Mutating a nanobody against an RCK N-terminal domain-containing protein

The target is an RCK N-terminal domain-containing protein from Paenibacillaceae.

Target sequence: MNKHENVILVSAPNLRGEQFVRALLHRHIPFAAIVNNEQEYERLLGLGVETIIAVDTSDEGVWPAAPDIGIGRVYLFERSLNQICRYLLICRKWSNNPIYVITEQVRPKLMYRGLGANYVIYASGQDSNFLITDEMTDHESTGEDDTK

Starting nanobody, numbered sequentially: DVQLVESGGGLVQPGGSLRLSCAASGRTFSDYSMGWFRQAPGKAREFVVAIRPGGRTYDAVSLEGRFTISRDNAKNTVYLQINSLRPEDTAVYYCASSPPTVIVYGGFAGVYDYWGQGTLVTVSS

Co-folded model of the target and the binder:
């Protein structure tokens, strides 16, 4: 057995997130996607994403327990403040594994970390490939773009 | 080629109970998530309850636990038990199934790829 018991979880609500998903698909890296609306669901299905976790985030009283699949590293691309905050609260309940927030917004890092993020990446430009070299248990070449 | 057929609808009095069935043909039932939705006259279709292949269930909080889903994989059948029926439960009830790789929490109807024709439940004195 040569893959992790847990799978990468991705929220890809924007172009940068979509590029990350395409890179995972191209490299045949196992992952699941989280969506909270039908438009994102259909977009990811059209890209060929096989495992999609669809969550209604609008009513905090119905947020689910962890899925039956094991959740590994989590990558949350921010499209809106409401969505990223709800995803952080949900995903932190599901797993203690690292949560990465990738954002183009200029928000205090402590805001994301207070909700459960481990790493906050303030992205500029369009390239998400540096995240892929994050077969993250391999410490030889990656992870340099964590901005504080 | 996949068909879902609901049955068990009818006229019931307020406070009564009813059990709906959904029989599947043309696919291996045990590998799929199954759900119940309903649509009252003049309203949008609404999520009621779902069950995953492993047996875990999820229901709409607004329905106060009055709706219970179960499955019998040997009979390729899903059931909906409705208790303490109210006039506002009057609706056409639909059975649906989703692809086996989708984990659905809540009423994302667009992730269900097969639907039954529905069975009418009328709650009236």
């Amino acid at each position: 057995m040569n893959k992790h018991e847990n799978v990468i979880l991705v929220s890809a609500p924007n172009l940068r997130g979509e590029q990350f998903v395409r890179a995972l698909l191209h490299r045949h890296i196992p992952f699941a996607a989280i969506v909270n609306n039908e438009q994102e669901y259909e977009r990811l299905l059209g890209l060929g994403v096989e495992t999609i976790i669809a969550v209604d985030t609008s009513d905090e009283g119905v947020w689910p327990a962890a899925p039956d699949i094991g959740i590994g590293r989590v990558y949350l691309f921010e499209r809106s403040l409401n969505q990223i905050c709800r995803y952080l609260l949900i995903c932190r309940k599901w797993s203690n594994n690292p949560i990465y927030v990738i954002t183009e917004q200029v928000r205090p890092k402590l805001m994301y970390r207070g909700l459960g993020a481990n790493y906050v990446i303030y992205a500029s430009g369009q390239d998400s490939n540096f995240l892929i070299t994050d077969e993250m248990t391999d410490h030889e070449s990656t992870g340099e773009d964590d901005t504080k | 080629d996949v068909q879902l057929v609901e049955s068990g609808g009818g006229l019931v009095q307020p406070g009564g109970s009813l059990r709906l069935s959904c029989a599947a043909s043309g696919r291996t039932f045990s590998d799929y998530s199954m759900g119940w939705f309903r649509q009252a006259p003049g309203k949008a279709r609404e999520f009621v309850v779902a069950i995953r292949p492993g047996g875990r269930t999820y229901d709409a909080v607004s329905l106060e636990g009055r709706f219970t889903i179960s499955r019998d994989n040997a009979k390729n059948t899903v059931y909906l038990q409705i208790n303490s029926l109210r006039p506002e439960d009057t609706a056409v009830y639909y059975c649906a199934s989703s692809p086996p790789t989708v984990i659905v929490y809540g009423g994302f109807a667009g992730v269900y790829d097969y639907w039954g024709q529905g069975t009418l439940v009328t709650v009236s004195s």

All structures and binding effects here are computed predictions, and none has been tested by experiment.

The first mutant, Val104Arg/Phe108Ile, changes the nanobody's CDR3 loop, where Val104 grazes target Ala54 and Phe108 rests against target Asn36, Asn37 and Ala54. It is expected to reduce affinity relative to the starting design, which remains the baseline. No reliable bound structure emerges. Either the added charge or the loss of a broad ring could be responsible.

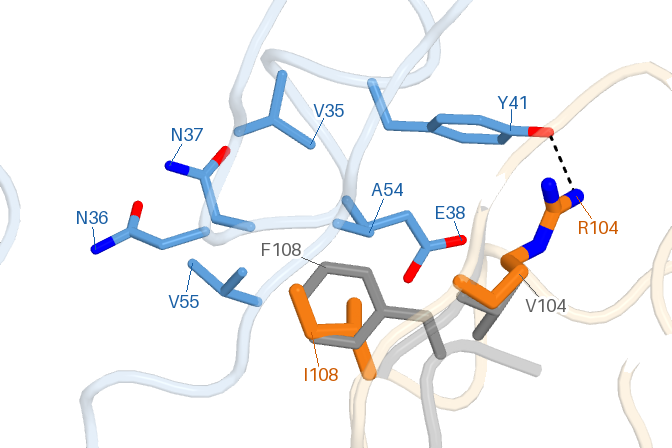
Val104Arg/Phe108Ile near target Asn36, Asn37 and Ala54, with old side chains gray, new ones orange and target residues blue. Each close-up shows one of several predicted models, with close polar atoms joined by dashes; a bond that most other predictions lack is treated as absent in the text.

Val102Ile/Val111Asp replaces two CDR3 valines that touch target Tyr41. This pair is expected to reduce affinity, and its placement on the target is uncertain. Aspartate may be a costly neighbor for an aromatic ring, since burying a charge strips away its water.

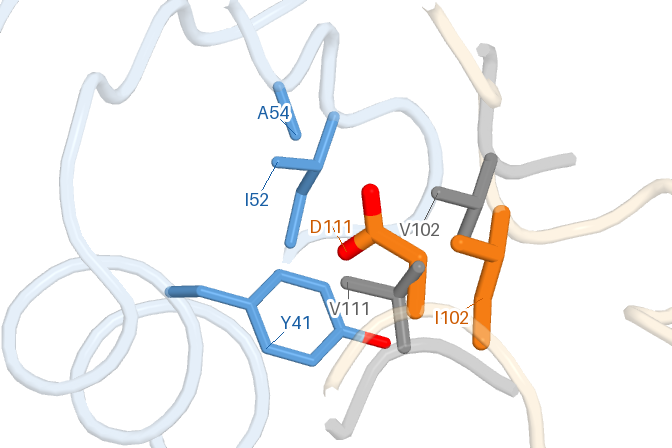
Val102Ile/Val111Asp overlaid on the baseline pose near target Tyr41.

Thr101Arg/Ile103Tyr/Tyr105Thr alters a stretch of CDR3 that runs alongside a target strand. Thr101 hydrogen-bonds to the backbone of target Glu50. Ile103 pairs backbones with target Ile52 and Ala54 and touches Ile53 and Ile69. Tyr105 pairs with target Ala54 and Asp56 while covering Ile53, Val55, Pro64 and Pro67. The mutant is expected to reduce affinity and yields no dependable complex. One possible cause is that threonine is too small to cover tyrosine's hydrophobic patch.

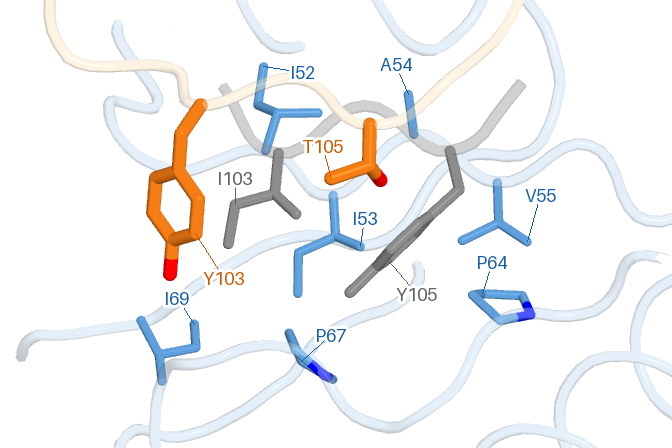
Ile103Tyr and Tyr105Thr overlaid on the baseline pose near target Ile53, Val55 and Pro67.

Val111Phe alone enlarges one of the side chains against target Tyr41. The change is expected to reduce affinity, and the binding mode becomes unclear. Both residues are hydrophobic, so the likely difficulty is fitting a ring where a compact valine sits.

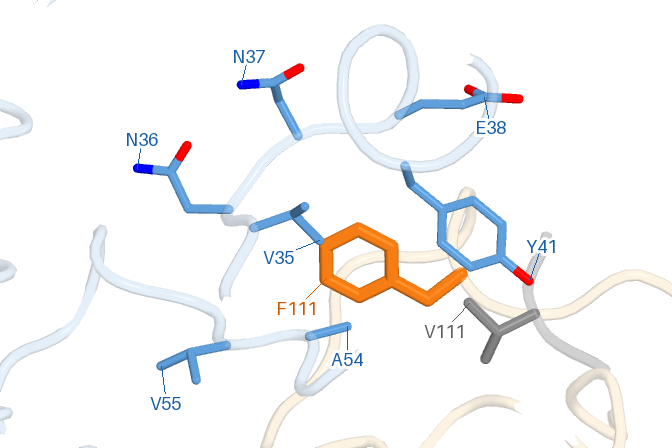
Val111Phe near target Glu38 and Tyr41.

Tyr105Ile/Phe108Gly exchanges the ring over the target's Ile53 and Val55 patch and the ring beside its Asn36 and Asn37. Together these mutations are expected to reduce affinity. The model cannot place the nanobody with confidence, plausibly because so much contact surface is gone.

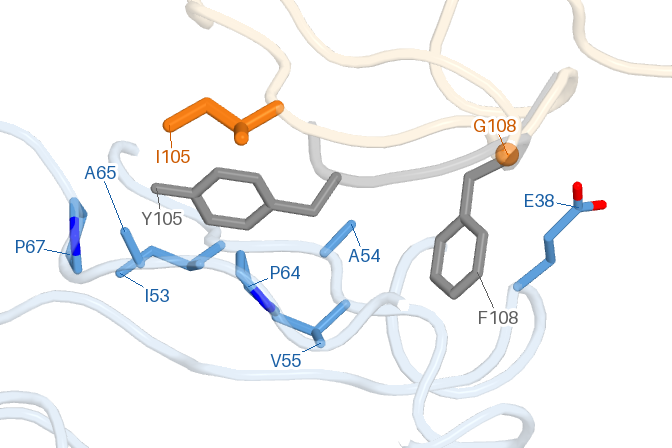
Tyr105Ile/Phe108Gly overlaid on the baseline pose near target Ala54, Val55 and Pro64.

Ile103Tyr now appears alone, replacing the side chain against target Ile53 and Ile69. It is expected to leave affinity about unchanged and is not kept. Tyrosine preserves the backbone pairing and both contacts, and also reaches target Thr51, Pro67 and Asp68. Elsewhere, nanobody Tyr58 meets target Val62. The position evidently has room for a ring, though the extra contacts bring no predicted benefit.

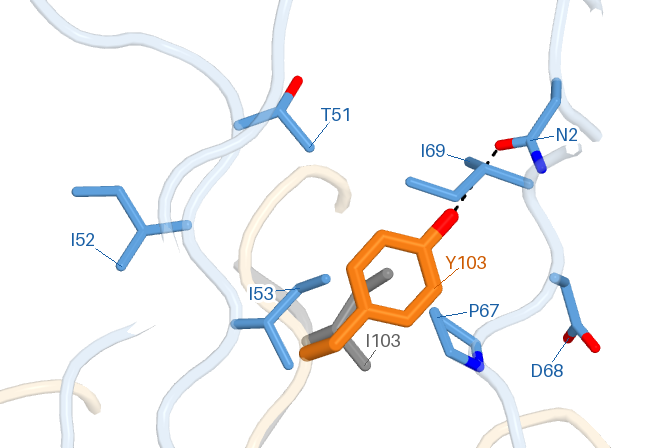
Ile103Tyr among target Thr51, Ile53, Pro67, Asp68 and Ile69.

Arg56Ser/Thr101Arg changes CDR2 and CDR3 together. Arg56 forms a salt bridge with target Asp68 and a hydrogen bond to the Ala66 backbone, while Thr101 bonds to the backbone of target Glu50. The mutant is expected to enhance affinity and becomes the baseline. Ser56 makes no lasting contact, but Arg101 lies against target Glu50, forms a salt bridge with it and pairs backbones with Ile52. Nanobody Tyr105 also gains target Ala65. Better anchoring of CDR3 may outweigh the lost CDR2 bonds, although neither mutation is tested alone.

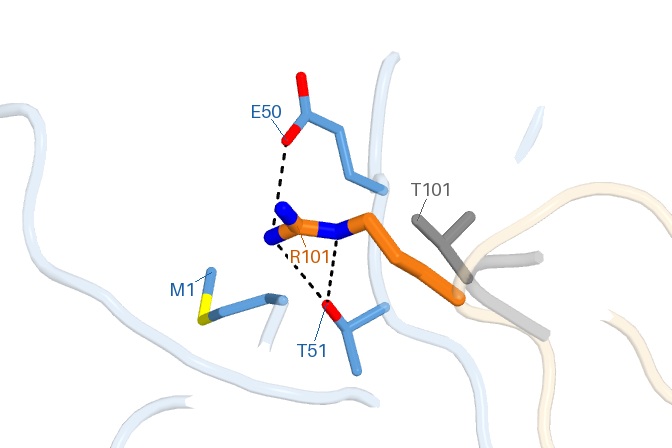
Thr101Arg beside target Glu50 and Thr51.

Val102Ile/Phe108Gly/Val111Gly changes both valines on target Tyr41, along with the phenylalanine that now spans target Asn36, Asn37 and Ala54 through Asp56. This combination is expected to reduce affinity sharply, and no credible pose is found. The glycines remove packing surface and may also make the loop too flexible.

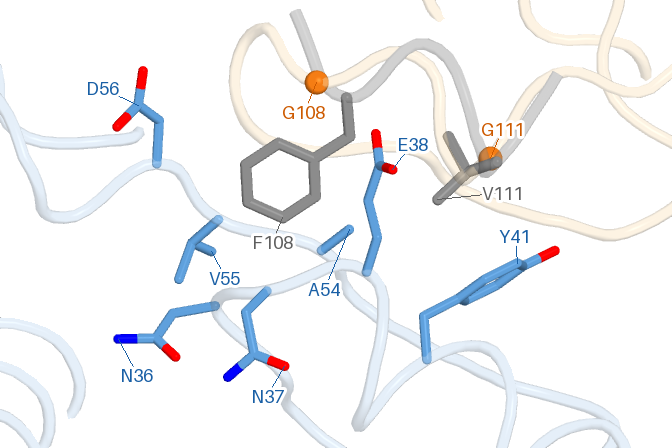
Phe108Gly and Val111Gly overlaid on the baseline pose near target Asn37, Tyr41 and Ala54.

Val102Ile by itself adds one carbon to a side chain touching target Tyr41. It is expected to reduce affinity. Isoleucine keeps that contact and adds target Ile52, but neighboring nanobody Arg101 loses its salt bridge to target Glu50. In this setting, the extra bulk may shift the loop enough to separate the charges.

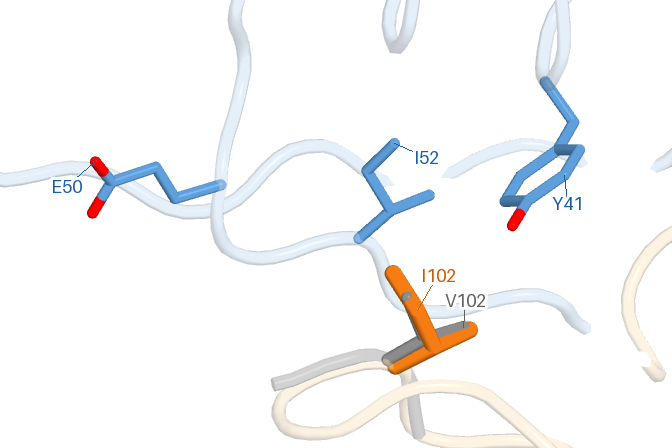
Val102Ile near target Tyr41, Glu50 and Ile52.

Tyr58Arg/Tyr105Phe/Val111Ala involves CDR2 Tyr58 on target Val62, Val111 on target Tyr41, and Tyr105, which now also hydrogen-bonds to the backbone of target Ala65 and Ala66. A large reduction in affinity is expected, with no well-defined complex. Phenylalanine lacks the hydroxyl that probably makes those bonds, but the other two mutations also disturb packing, so the cause is unresolved.

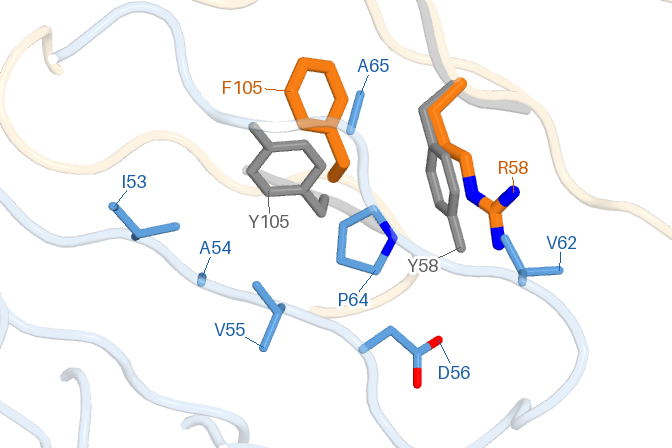
Tyr58Arg and Tyr105Phe overlaid on the baseline pose near target Val62, Pro64 and Ala65.

Ile103Tyr/Tyr105Asp changes the two residues that pair with the target strand and share its Ile53. The mutant is expected to reduce affinity. Strand pairing survives, and Tyr103 touches target Thr51, Ile53, Asp68 and Ile69. Asp105, however, packs only against target Pro64 and loses the bonds to Ala65 and Ala66, while nanobody Arg101 stops packing against target Glu50. Since Ile103Tyr was neutral earlier, a short, charged residue on the hydrophobic patch is the likelier cause.

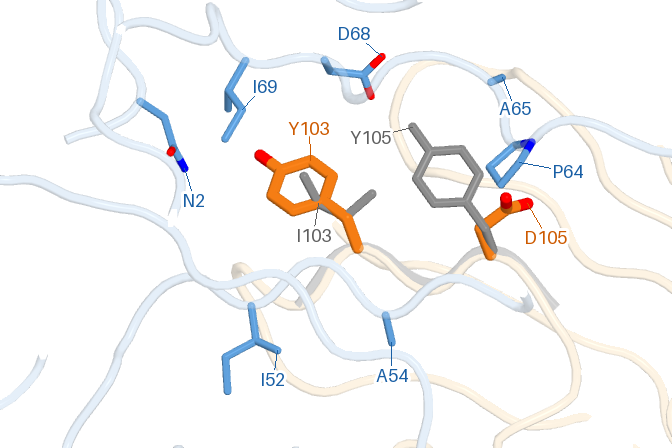
Ile103Tyr/Tyr105Asp near target Pro64, Asp68 and Ile69.

Gly54Tyr/Tyr105Ala changes a CDR2 glycine whose backbone bonds to target Asp68, plus the tyrosine covering target Ile53, Val55, Pro64 and Ala65. These mutations are expected to reduce affinity. Tyr54 leans on target Asp68, and Ala105 retains only its backbone pairing with target Ala54. Nanobody Arg101 also loses its salt bridge. New contacts elsewhere, with target Val49, Ala65 and Pro67, apparently cannot compensate.

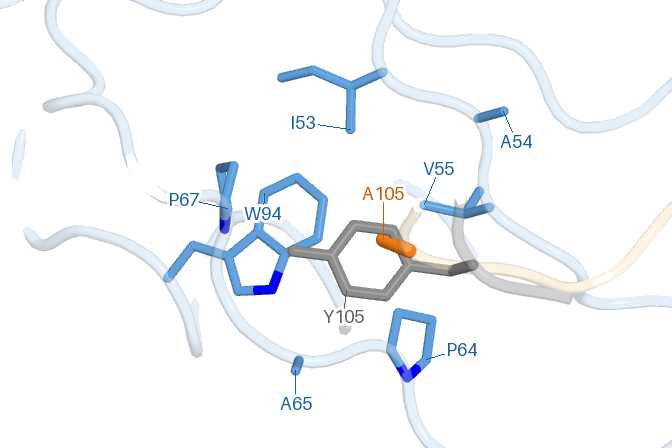
Tyr105Ala near target Ile53, Val55, Pro64 and Trp94.

Gly110Phe puts a side chain on a CDR3 residue whose backbone hydrogen-bonds to target Glu38. It is expected to enhance affinity greatly, making this the new baseline. The ring settles against target Asn37, Glu38 and Tyr41, although nanobody Tyr105 loses touch with target Pro64. Phenylalanine probably covers surface that glycine left bare, at the start of a target helix.

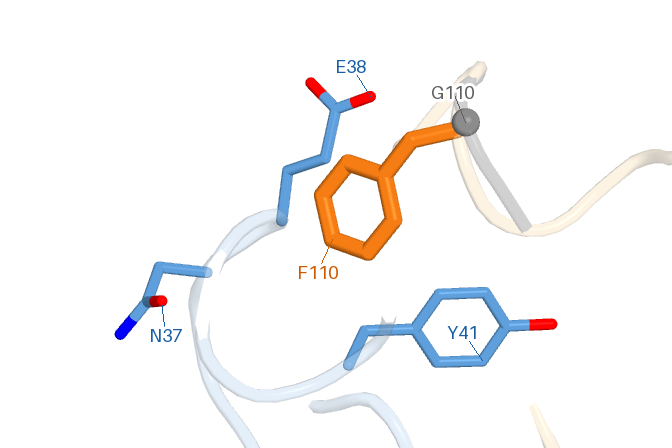
Gly110Phe beside target Asn37, Glu38 and Tyr41.

Tyr105Arg replaces a ring that now contacts target Ile53, Val55, Val62, Ala65, Pro67 and Trp94 and bonds to the Ala65 and Ala66 backbone. This single mutation is expected to reduce affinity severely, leaving no trustworthy pose. Arginine can donate hydrogen bonds, but its charge and flexibility probably suit this nonpolar pocket poorly.

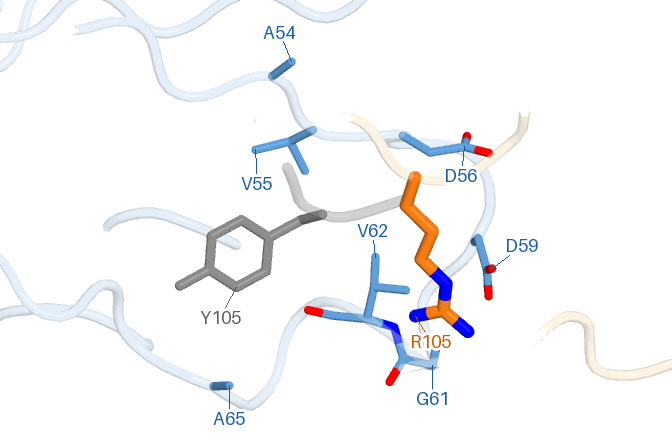
Tyr105Arg overlaid on the baseline pose near target Val55, Val62 and Ala65.

Pro99Leu/Val102Ile/Asp113Thr changes three CDR3 residues. Pro99 brushes target Tyr41, Val102 rests against it, and Asp113 has no stable target contact. The mutant is expected to enhance affinity and takes over as the baseline. Leu99 reaches target Leu45, Ile102 touches target Tyr41 and Ile52, and Thr113 still makes no lasting contact. Nanobody Tyr105 regains target Pro64, and this time Arg101 keeps its salt bridge. Wider hydrophobic coverage of the helix may explain the gain, though no single mutation can be credited. Val102Ile was unfavorable alone, so its effect may depend on its neighbors.

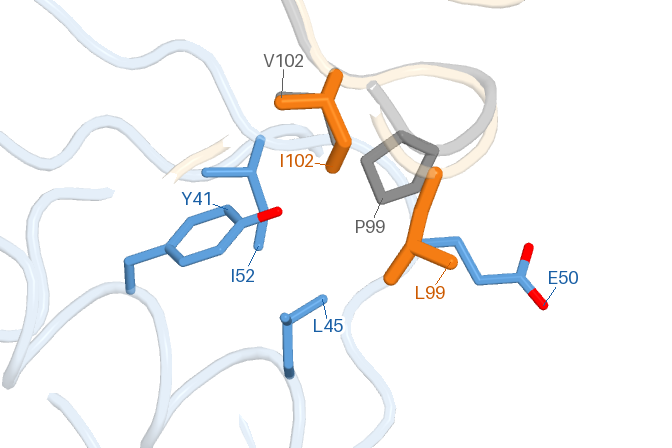
Pro99Leu and Val102Ile near target Tyr41, Leu45 and Ile52.

This is the best design overall, carrying Arg56Ser/Pro99Leu/Thr101Arg/Val102Ile/Gly110Phe/Asp113Thr. Its interface is modeled with confidence, and it is expected to enhance affinity greatly over the starting nanobody.

Final sequence: DVQLVESGGGLVQPGGSLRLSCAASGRTFSDYSMGWFRQAPGKAREFVVAIRPGGSTYDAVSLEGRFTISRDNAKNTVYLQINSLRPEDTAVYYCASSLPRIIVYGGFAFVYTYWGQGTLVTVSS

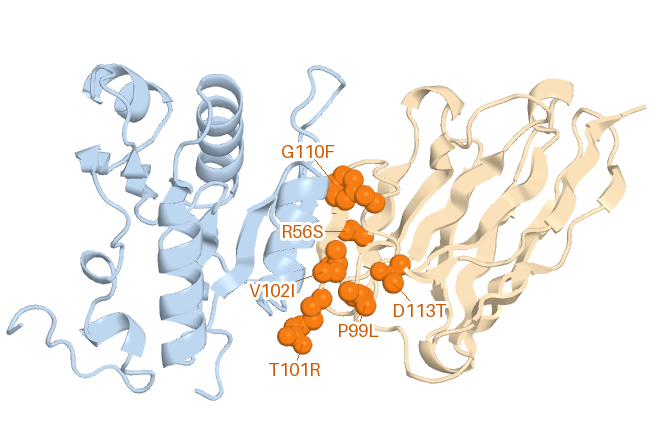
The final complex, with the target pale blue, the nanobody pale orange and side chains that differ from the start as orange spheres.

For this target, the predictions favor a CDR3 that pairs its backbone with target Ile52, Ala54 and Asp56 and packs hydrophobic side chains on either side. On one side, nanobody position 105 wants tyrosine, whose ring fills the pocket around target Ile53, Val55, Pro67 and Trp94 and whose hydroxyl can reach the nearby backbone. Position 103 accepts isoleucine or tyrosine.

On the other side, the predictions favor phenylalanine at nanobody position 110 and a compact valine at 111, both against target Tyr41, with Phe108 retained. The best combination also has Leu99 on target Leu45, Ile102 on target Tyr41 and Ile52, and Arg101 paired with target Glu50. They argue against charge at 105, a ring at 111, combinations that shrink the side chains at 105, 108 or 111, and added contacts that cost the Glu50 salt bridge.